# Editing a minibinder against 5-hydroxyisourate hydrolase

The target is 5-hydroxyisourate hydrolase, an enzyme of uric acid breakdown, from the fish group Clupeocephala. The site combines exposed strands, neighboring loops and the chain's C-terminal tail.

Target sequence: MAELQAKHGITAMAGSASPLTTHVLNTATGVPGANMTLSLHRQDPLTSAWSLITTGITNADGRCPGLITTQMFTSGVYRLHFDTAQYWQSMEETCFYPYVEIVFTINDPGKKHHVPLLLSRFSYSTYRGS

Starting binder, 91 residues: GEARITLTYENNPEFARRMRQVLDMLSEDESFYIEYSYRRFIDYDEDGNPYRASAFTINIRSDEDEEEAREIAQILINIFEELVEAIEQQQ

Structure prediction before any mutation:
Amino acid sequence: MAELQAKHGITAMAGSASPLTTHVLNTATGVPGANMTLSLHRQDPLTSAWSLITTGITNADGRCPGLITTQMFTSGVYRLHFDTAQYWQSMEETCFYPYVEIVFTINDPGKKHHVPLLLSRFSYSTYRGS
Amino acid sequence: GEARITLTYENNPEFARRMRQVLDMLSEDESFYIEYSYRRFIDYDEDGNPYRASAFTINIRSDEDEEEAREIAQILINIFEELVEAIEQQQ
């Protein structure tokens, strides 16, 4: 019997093939926001209900590879949820934001979309990258 | 799109260190291109008194959207202002 992980998919797809990416930057100290729990949801256009697509944890570079496959990435409304309280608590600090949610619309899923979180304890920013 | 900003402040090595780290991290993002330079000089306040000043000159280019470079520049200005406030509150 072949190894189960070998048939899950190619390793590069899990780490490098996502049409949607994020990056957490700790702007207070200038380091990547590593080890932050996040999730990605998609909104049902009829009911407005949120369906979970993936959960993850940012790596040492503050990135989370494999958020969504190209096949699953269709036009619609998405939500990234970042557990910012968990992140700052792991460093024995507090954050004004218990979590941060970024809700955005994808009109052309054939293009790359980058939705980063630039975070301090008292503010955050995002922008649409490619 | 392109944007250029200059952030000038009273010389503070800790501010320079933190700002440089933010700029270096943002420069790793492939969505846009950032170049910056840093200098120290003597400047003069409103009363004509000299003080030691530092400045970052930051050039931002984005090929995706004409407004993206300016939006990134505004984010950097906001981060700069927060860092100034944080350091002043430390003393």

Nothing here is measured in a lab: every structure and outcome is a computed prediction. A script picks the edits, and each variant is built on and compared with the incumbent, the best design so far. Edits always refer to the binder, and target residues are labelled as such.

## V22P/F32M/I72T

Val22 in helix 1 touches target Thr27. Loop residue Phe32 and helix 2's Ile72 both contact target Tyr127.

Q: Is this variant predicted to bind more or less avidly than the starting design?

A: Far less avidly, with no reliable placement on the target. Proline may disrupt the helix while the other edits weaken packing around target Tyr127.

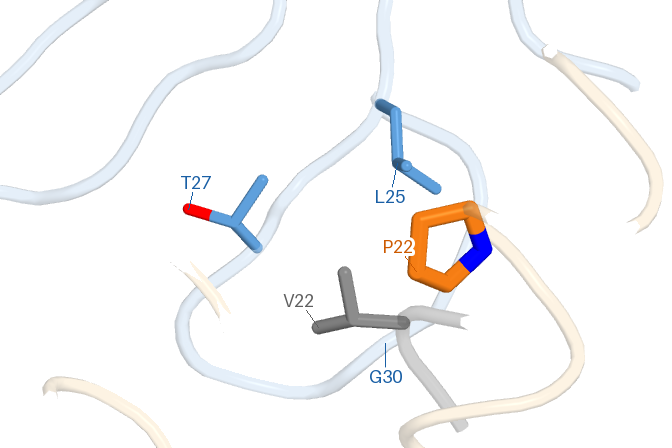
V22P near target Leu25, Thr27 and Gly30, with the old side chain gray, the new one orange and target residues blue. Only one of the repeated predictions is pictured each time, with dashes for its possible hydrogen bonds; some don't hold up in repeat predictions, and the text doesn't count them.

## Q21G

Gln21 in helix 1 rests against target Gly30.

Q: True or false: Q21G is predicted to favor binding.

A: True, strongly, and it becomes the incumbent. Gly21 only grazes target Gly30, while Leu83 gains contact with target Ala28. Removing the side chain probably lets the binder settle closer.

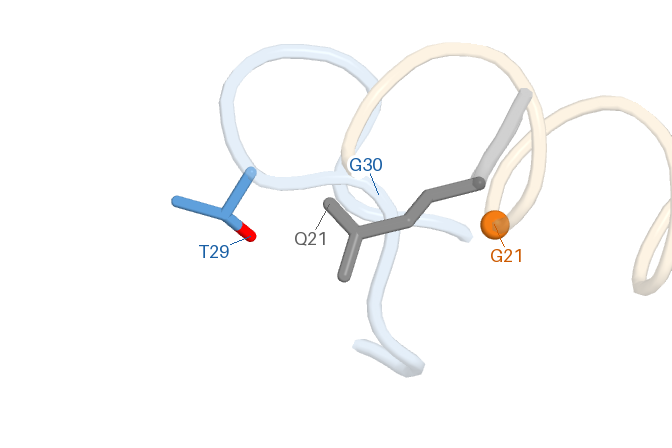
Q21G near target Thr29 and Gly30.

## F32Y

Phe32 lies against target Tyr127.

Q: In which direction does F32Y push predicted binding?

A: Downward. Tyr32 adds a hydrogen bond to target Tyr127, but the binder shifts and Asp29 stops packing there. In this setting, accommodating the hydroxyl may cost more than it earns.

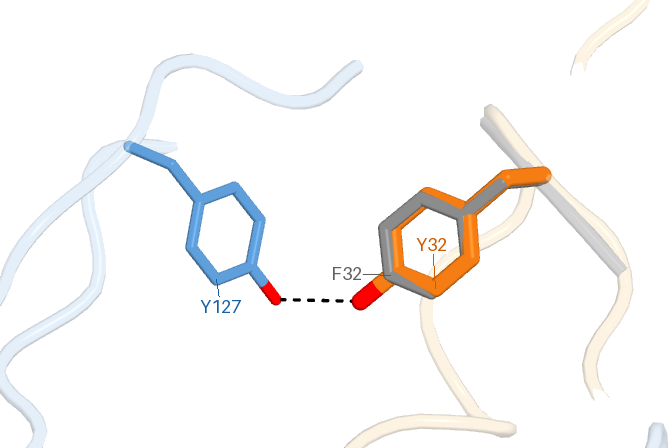
F32Y beside target Tyr127, with the old binder overlaid on the new pose.

## V22L/E28R/I75N

In helix 1, Val22 touches target Thr27 and Glu28 forms a salt bridge with target Arg63. Ile75 in helix 2 meets target Ser125.

Q: Is this a predicted improvement or regression?

A: A large regression. Leu22 keeps its contact and Asn75 meets target Tyr127, but Arg28 makes only a backbone hydrogen bond to target Arg63. Pairing like charges and making position 75 polar could both hurt.

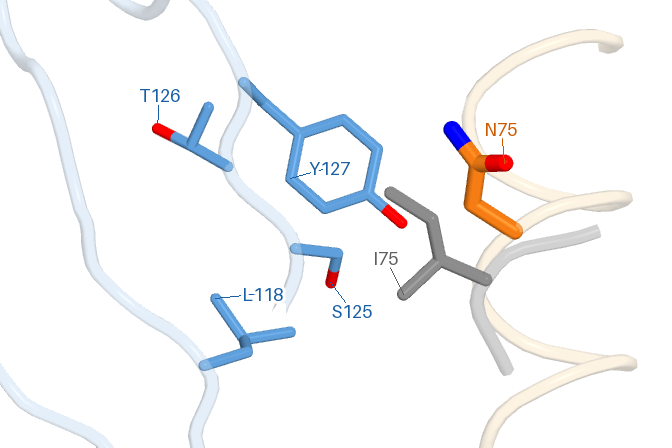
I75N near target Leu118, Ser125, Thr126 and Tyr127.

## L26E/F32Y/E82L

Leu26 in helix 1 contacts target Leu25 and Tyr127, which Phe32 also touches. Glu82 in helix 2 hydrogen-bonds to target Ser120 and Ser123.

Q: Is the variant expected to bind more or less avidly?

A: Far less avidly, and no dependable pose emerges. Plausibly, Glu26 puts charge on a greasy patch while Leu82 cannot bond to the serines.

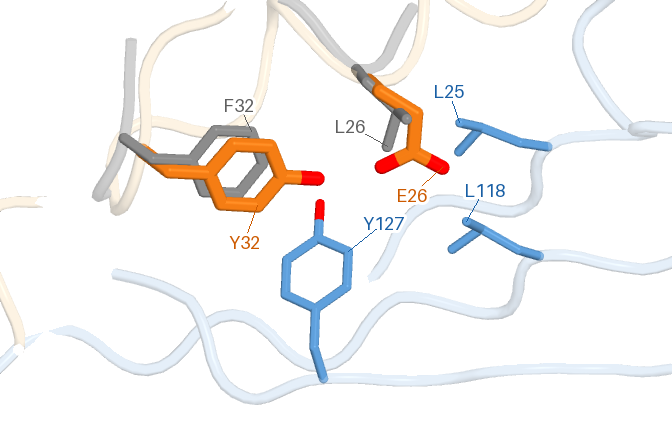
L26E/F32Y overlaid on the earlier pose, near target Leu25, Leu118 and Tyr127.

## Y33D/I87V/Q90E

Tyr33 in strand 2 and Ile87 and Gln90 in helix 2 make no lasting target contact.

Q: True or false: these edits favor modelled binding.

A: True, and all three join the incumbent. The new residues also stay off the target, so contacts do not explain the gain.

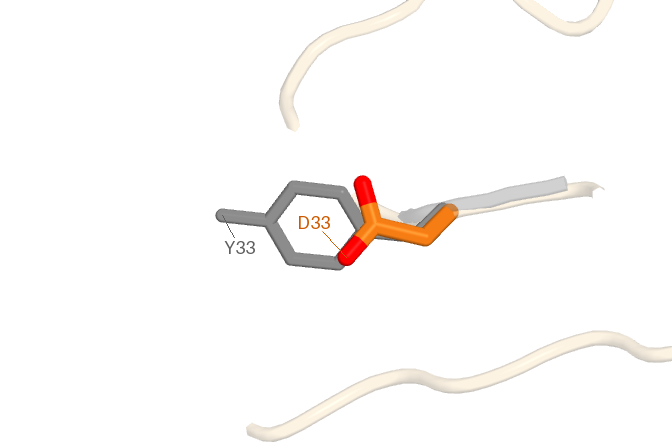
Y33D, with no target residue close enough to draw.

## R18Y/I75N/E82H

Arg18 in helix 1 hydrogen-bonds to target Ala28's backbone and touches target Thr29. Ile75 contacts target Ser125 and Tyr127, and Glu82 bonds to the target's serine pair, Ser120 and Ser123.

Q: Which way does predicted binding move?

A: Sharply downward, leaving no trustworthy pose. Disturbing both helices' contacts at once is probably too much.

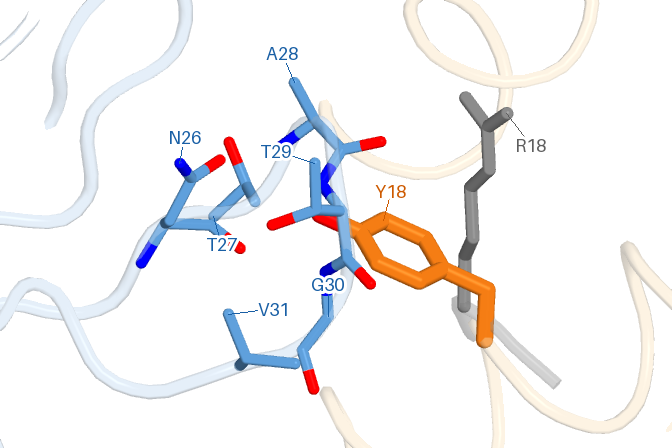
R18Y overlaid on the earlier pose, near target Asn26 through Val31.

## E28Y/D29Q/I75S

Glu28 pairs with target Arg63, loop residue Asp29 bonds to and touches target Tyr127, and Ile75 meets target Ser125 and Tyr127.

Q: Improvement or regression in computed binding?

A: A large regression. Tyr28 keeps only a backbone hydrogen bond, Gln29 turns to target His23 and His114, and Ser75 hardly reaches the target. Leu26 also loses target Leu118 and Tyr127, suggesting that the new hydrogen bonds cannot replace the lost packing and charge pair.

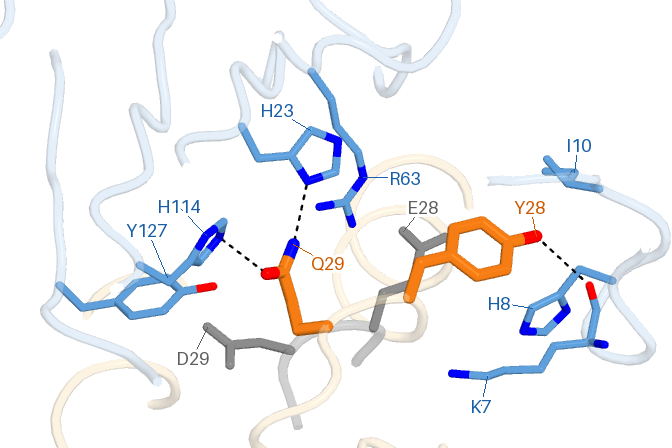
D29Q/E28Y near target His23, Arg63, His114 and Tyr127.

## E82S

Glu82 hydrogen-bonds to target Ser120 and Ser123.

Q: Does the prediction have E82S binding more or less avidly?

A: Less avidly. Ser82 merely brushes target Ser123. Though polar, it seems too short to bridge the gap.

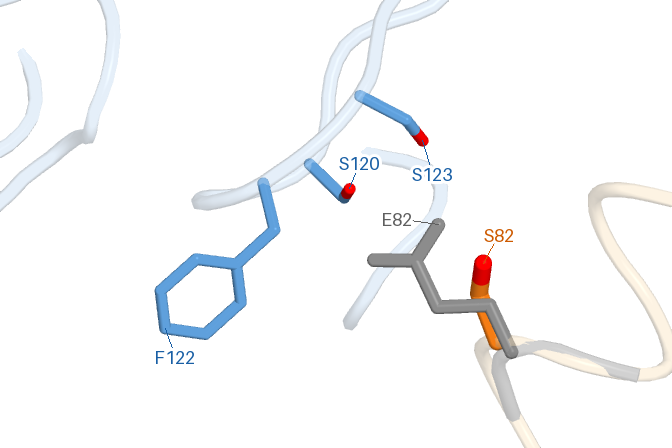
E82S near target Ser120, Phe122 and Ser123.

## G21N/E64S/V84I

Gly21 grazes target Gly30. Loop residue Glu64 and helix 2's Val84 have no steady target partner.

Q: True or false: this variant is predicted to favor binding.

A: False; it strongly disfavors it. Asn21 bonds to target Gly30's backbone, but Val22, Met25 and Asp29 each lose a packing contact. Ser64 and Ile84 stay off the target, so crowding at position 21 is the likeliest cause.

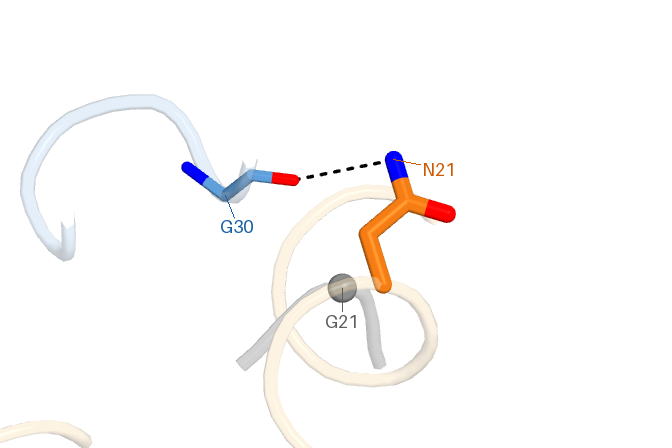
G21N beside target Gly30.

## E28Y

Glu28 forms its salt bridge with target Arg63.

Q: In which direction does E28Y push modelled binding?

A: Downward. Tyr28 scarcely contacts the arginine, and the binder shifts. The charge pair probably helps hold it in position.

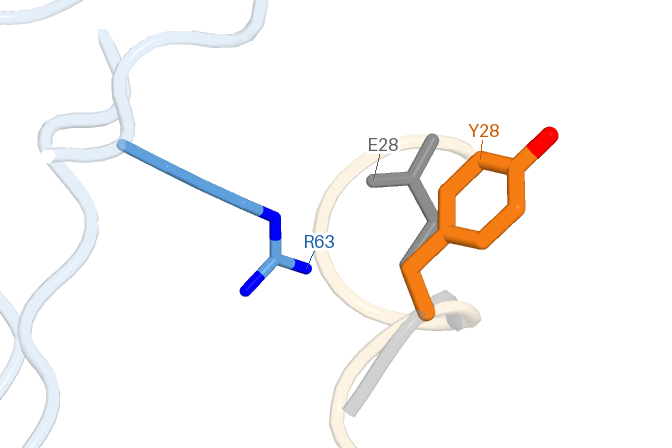
E28Y beside target Arg63, with the old binder overlaid on the new pose.

## D29N/E68P/I75A

Asp29 bonds to and touches target Tyr127, Glu68 in helix 2 brushes target Arg128, and Ile75 meets target Ser125 and Tyr127.

Q: Is this a predicted improvement or regression?

A: A regression. Asn29 keeps the hydrogen bond but not the packing, Pro68 loses touch, and Ala75 only grazes target Ser125. Thinner packing may outweigh Ser31's added bond to target Ser130's backbone.

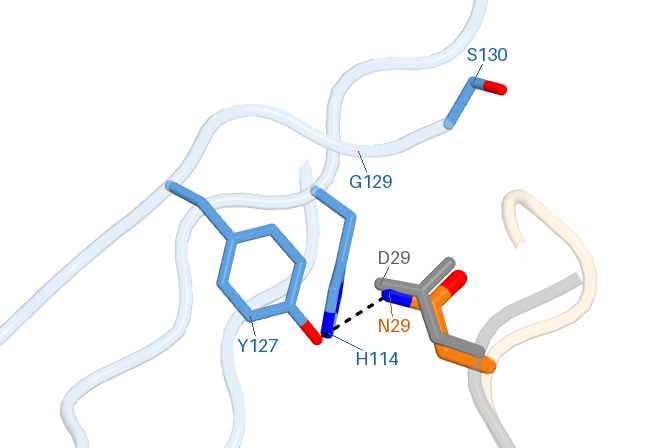
D29N near target His114, Tyr127, Gly129 and Ser130.

## M25F/D29Q/I79N

Met25 in helix 1 spans target Leu25, Gly30, Val31 and Pro32. Asp29 engages target Tyr127, and Ile79 in helix 2 touches target Thr27.

Q: Is the variant expected to bind more or less avidly?

A: Far less avidly. Phe25 swings toward target His23, Pro116 and Leu118, Gln29 adds target His114, and Asn79 bonds to target Thr27. Val22 and Leu26 lose their usual partners, perhaps displaced by the rigid ring.

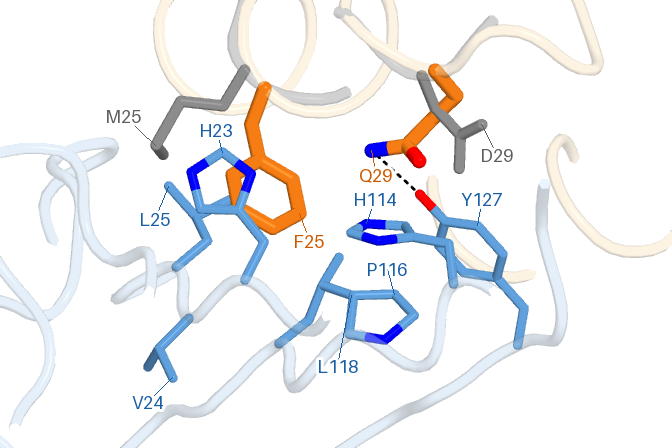
M25F/D29Q near target His23, Leu25, His114, Pro116, Leu118 and Tyr127.

## I75L

Ile75 sits against target Ser125 and Tyr127.

Q: True or false: I75L favors computed binding.

A: False; it disfavors it. Leu75 keeps target Tyr127 but trades target Ser125 for Leu118. The side chains are equally large and similarly greasy, so shape probably matters here.

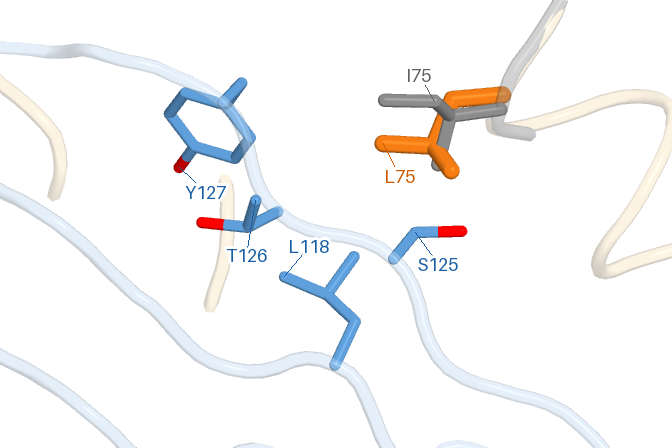
I75L near target Leu118, Ser125, Thr126 and Tyr127.

## E64H

Glu64 sits in a loop without steady target contact.

Q: Which way does E64H push predicted binding?

A: Nowhere; it stays about level, and the incumbent remains. His64 just brushes target Ser130, apparently too lightly to matter.

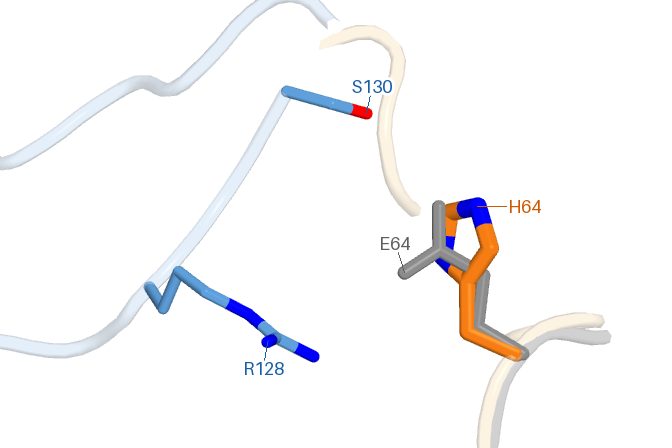
E64H near target Arg128 and Ser130.

## R18W/M25D/D29Y

Arg18 engages target Ala28 and Thr29, Met25 covers target Leu25 and Gly30 through Pro32, and Asp29 bonds to target Tyr127.

Q: Improvement or regression in modelled binding?

A: A large regression, without a credible docked structure. Asp25 would set a charge against nonpolar residues, and the added rings may crowd the interface.

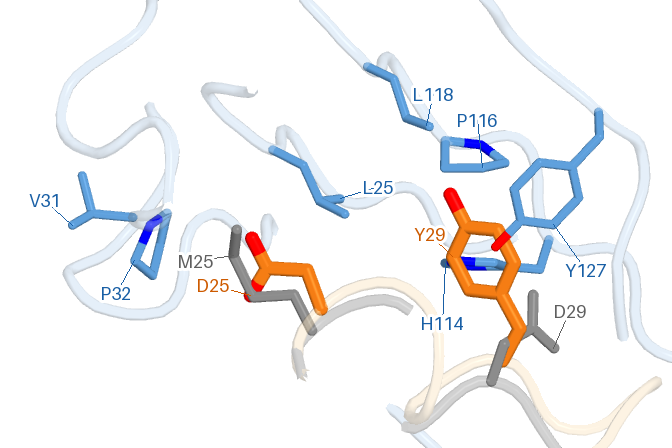
M25D/D29Y overlaid on the earlier pose, near target Leu25, Val31, Pro32, His114 and Tyr127.

## V22Q/S31E/L83E

Val22 touches target Thr27, loop residue Ser31 meets target Gly129 and Ser130, and Leu83 in helix 2 contacts target Ala28.

Q: Is this variant predicted to bind more or less avidly?

A: Far less avidly, and its placement is uncertain. Two nonpolar contacts turn polar, which likely suits the target's Thr27–Ala28 loop poorly.

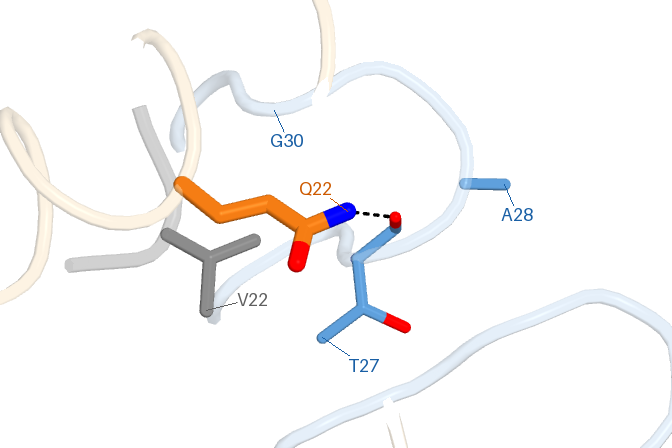
V22Q near target Thr27, Ala28 and Gly30.

## I79G

Ile79 rests on target Thr27.

Q: True or false: I79G is expected to favor binding.

A: False; it strongly disfavors it. That contact disappears, and Leu26 loses target Leu118. Glycine probably leaves a cavity and may loosen helix 2.

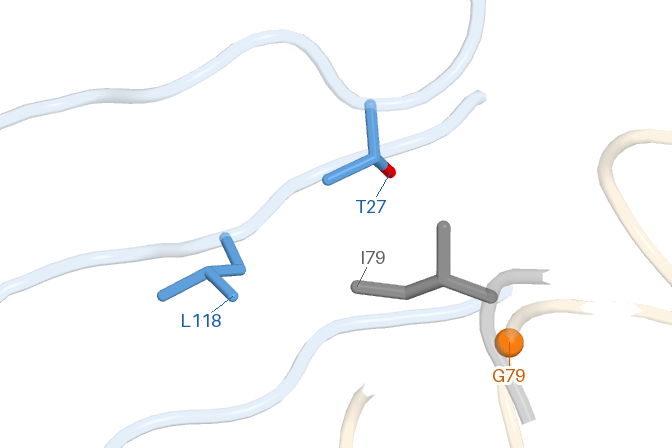
I79G near target Thr27 and Leu118.

## M19F/F32Y/A69V

Met19 in helix 1 and Ala69 in helix 2 have no steady target contact. Phe32 lies against target Tyr127.

Q: In which direction do these edits push predicted binding?

A: Upward, making this the incumbent. Tyr32 keeps its packing and bonds to target Arg128's backbone, while Glu68 forms a salt bridge with that arginine. Ser31 bonds to target Ser130's backbone, and Asp29 moves its packing from target Tyr127 to His114.

Phe19 and Val69 stay off the target. Since F32Y alone hurt an earlier incumbent, the surrounding edits may help it sit differently, but no single edit can take the credit.

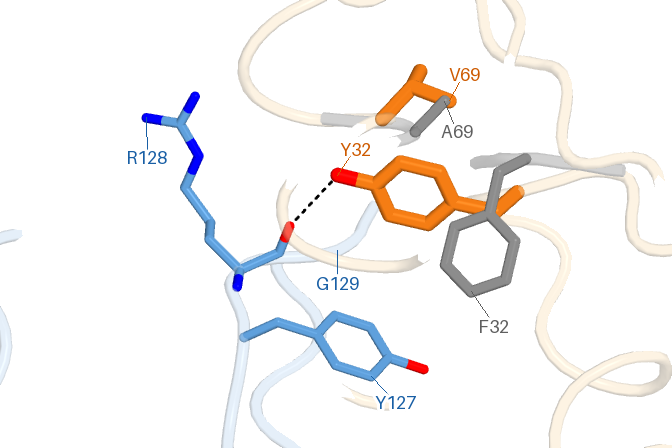
F32Y/A69V near target Tyr127, Arg128 and Gly129.

## What this target wants

The best design carries M19F/Q21G/F32Y/Y33D/A69V/I87V/Q90E. It is predicted to bind far better than the start, with a confidently modelled interface.

Final sequence: GEARITLTYENNPEFARRFRGVLDMLSEDESYDIEYSYRRFIDYDEDGNPYRASAFTINIRSDEDEEEVREIAQILINIFEELVEAVEQEQ

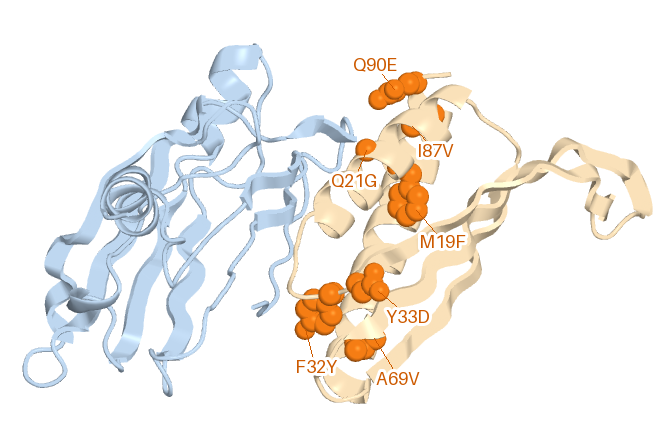
The final complex, with the target pale blue, the binder pale orange and changed side chains as orange spheres.

The predictions favor a nonpolar center: Val22 and Ile79 on target Thr27, Leu83 on target Ala28, Met25 and Leu26 on target Leu25, and Leu26, Ile72, Ile75 and an aromatic residue 32 around target Tyr127. Single edits support isoleucine at 75 and 79, and glycine at 21, facing target Gly30. Evidence for the other nonpolar positions is less direct.

Around that center, they favor polar side chains with enough reach: Glu82 for target Ser120 and Ser123, and Glu28 for target Arg63, although that salt bridge is not among the final model's contacts. Arg18, Ser31, Tyr32 and Glu68 add polar contacts to the target's loop and tail.

The predictions argue against bulk at 21, shortening 79 or 82, and polar or charged residues in the nonpolar center. They also discourage trading a snug fit for an extra hydrogen bond.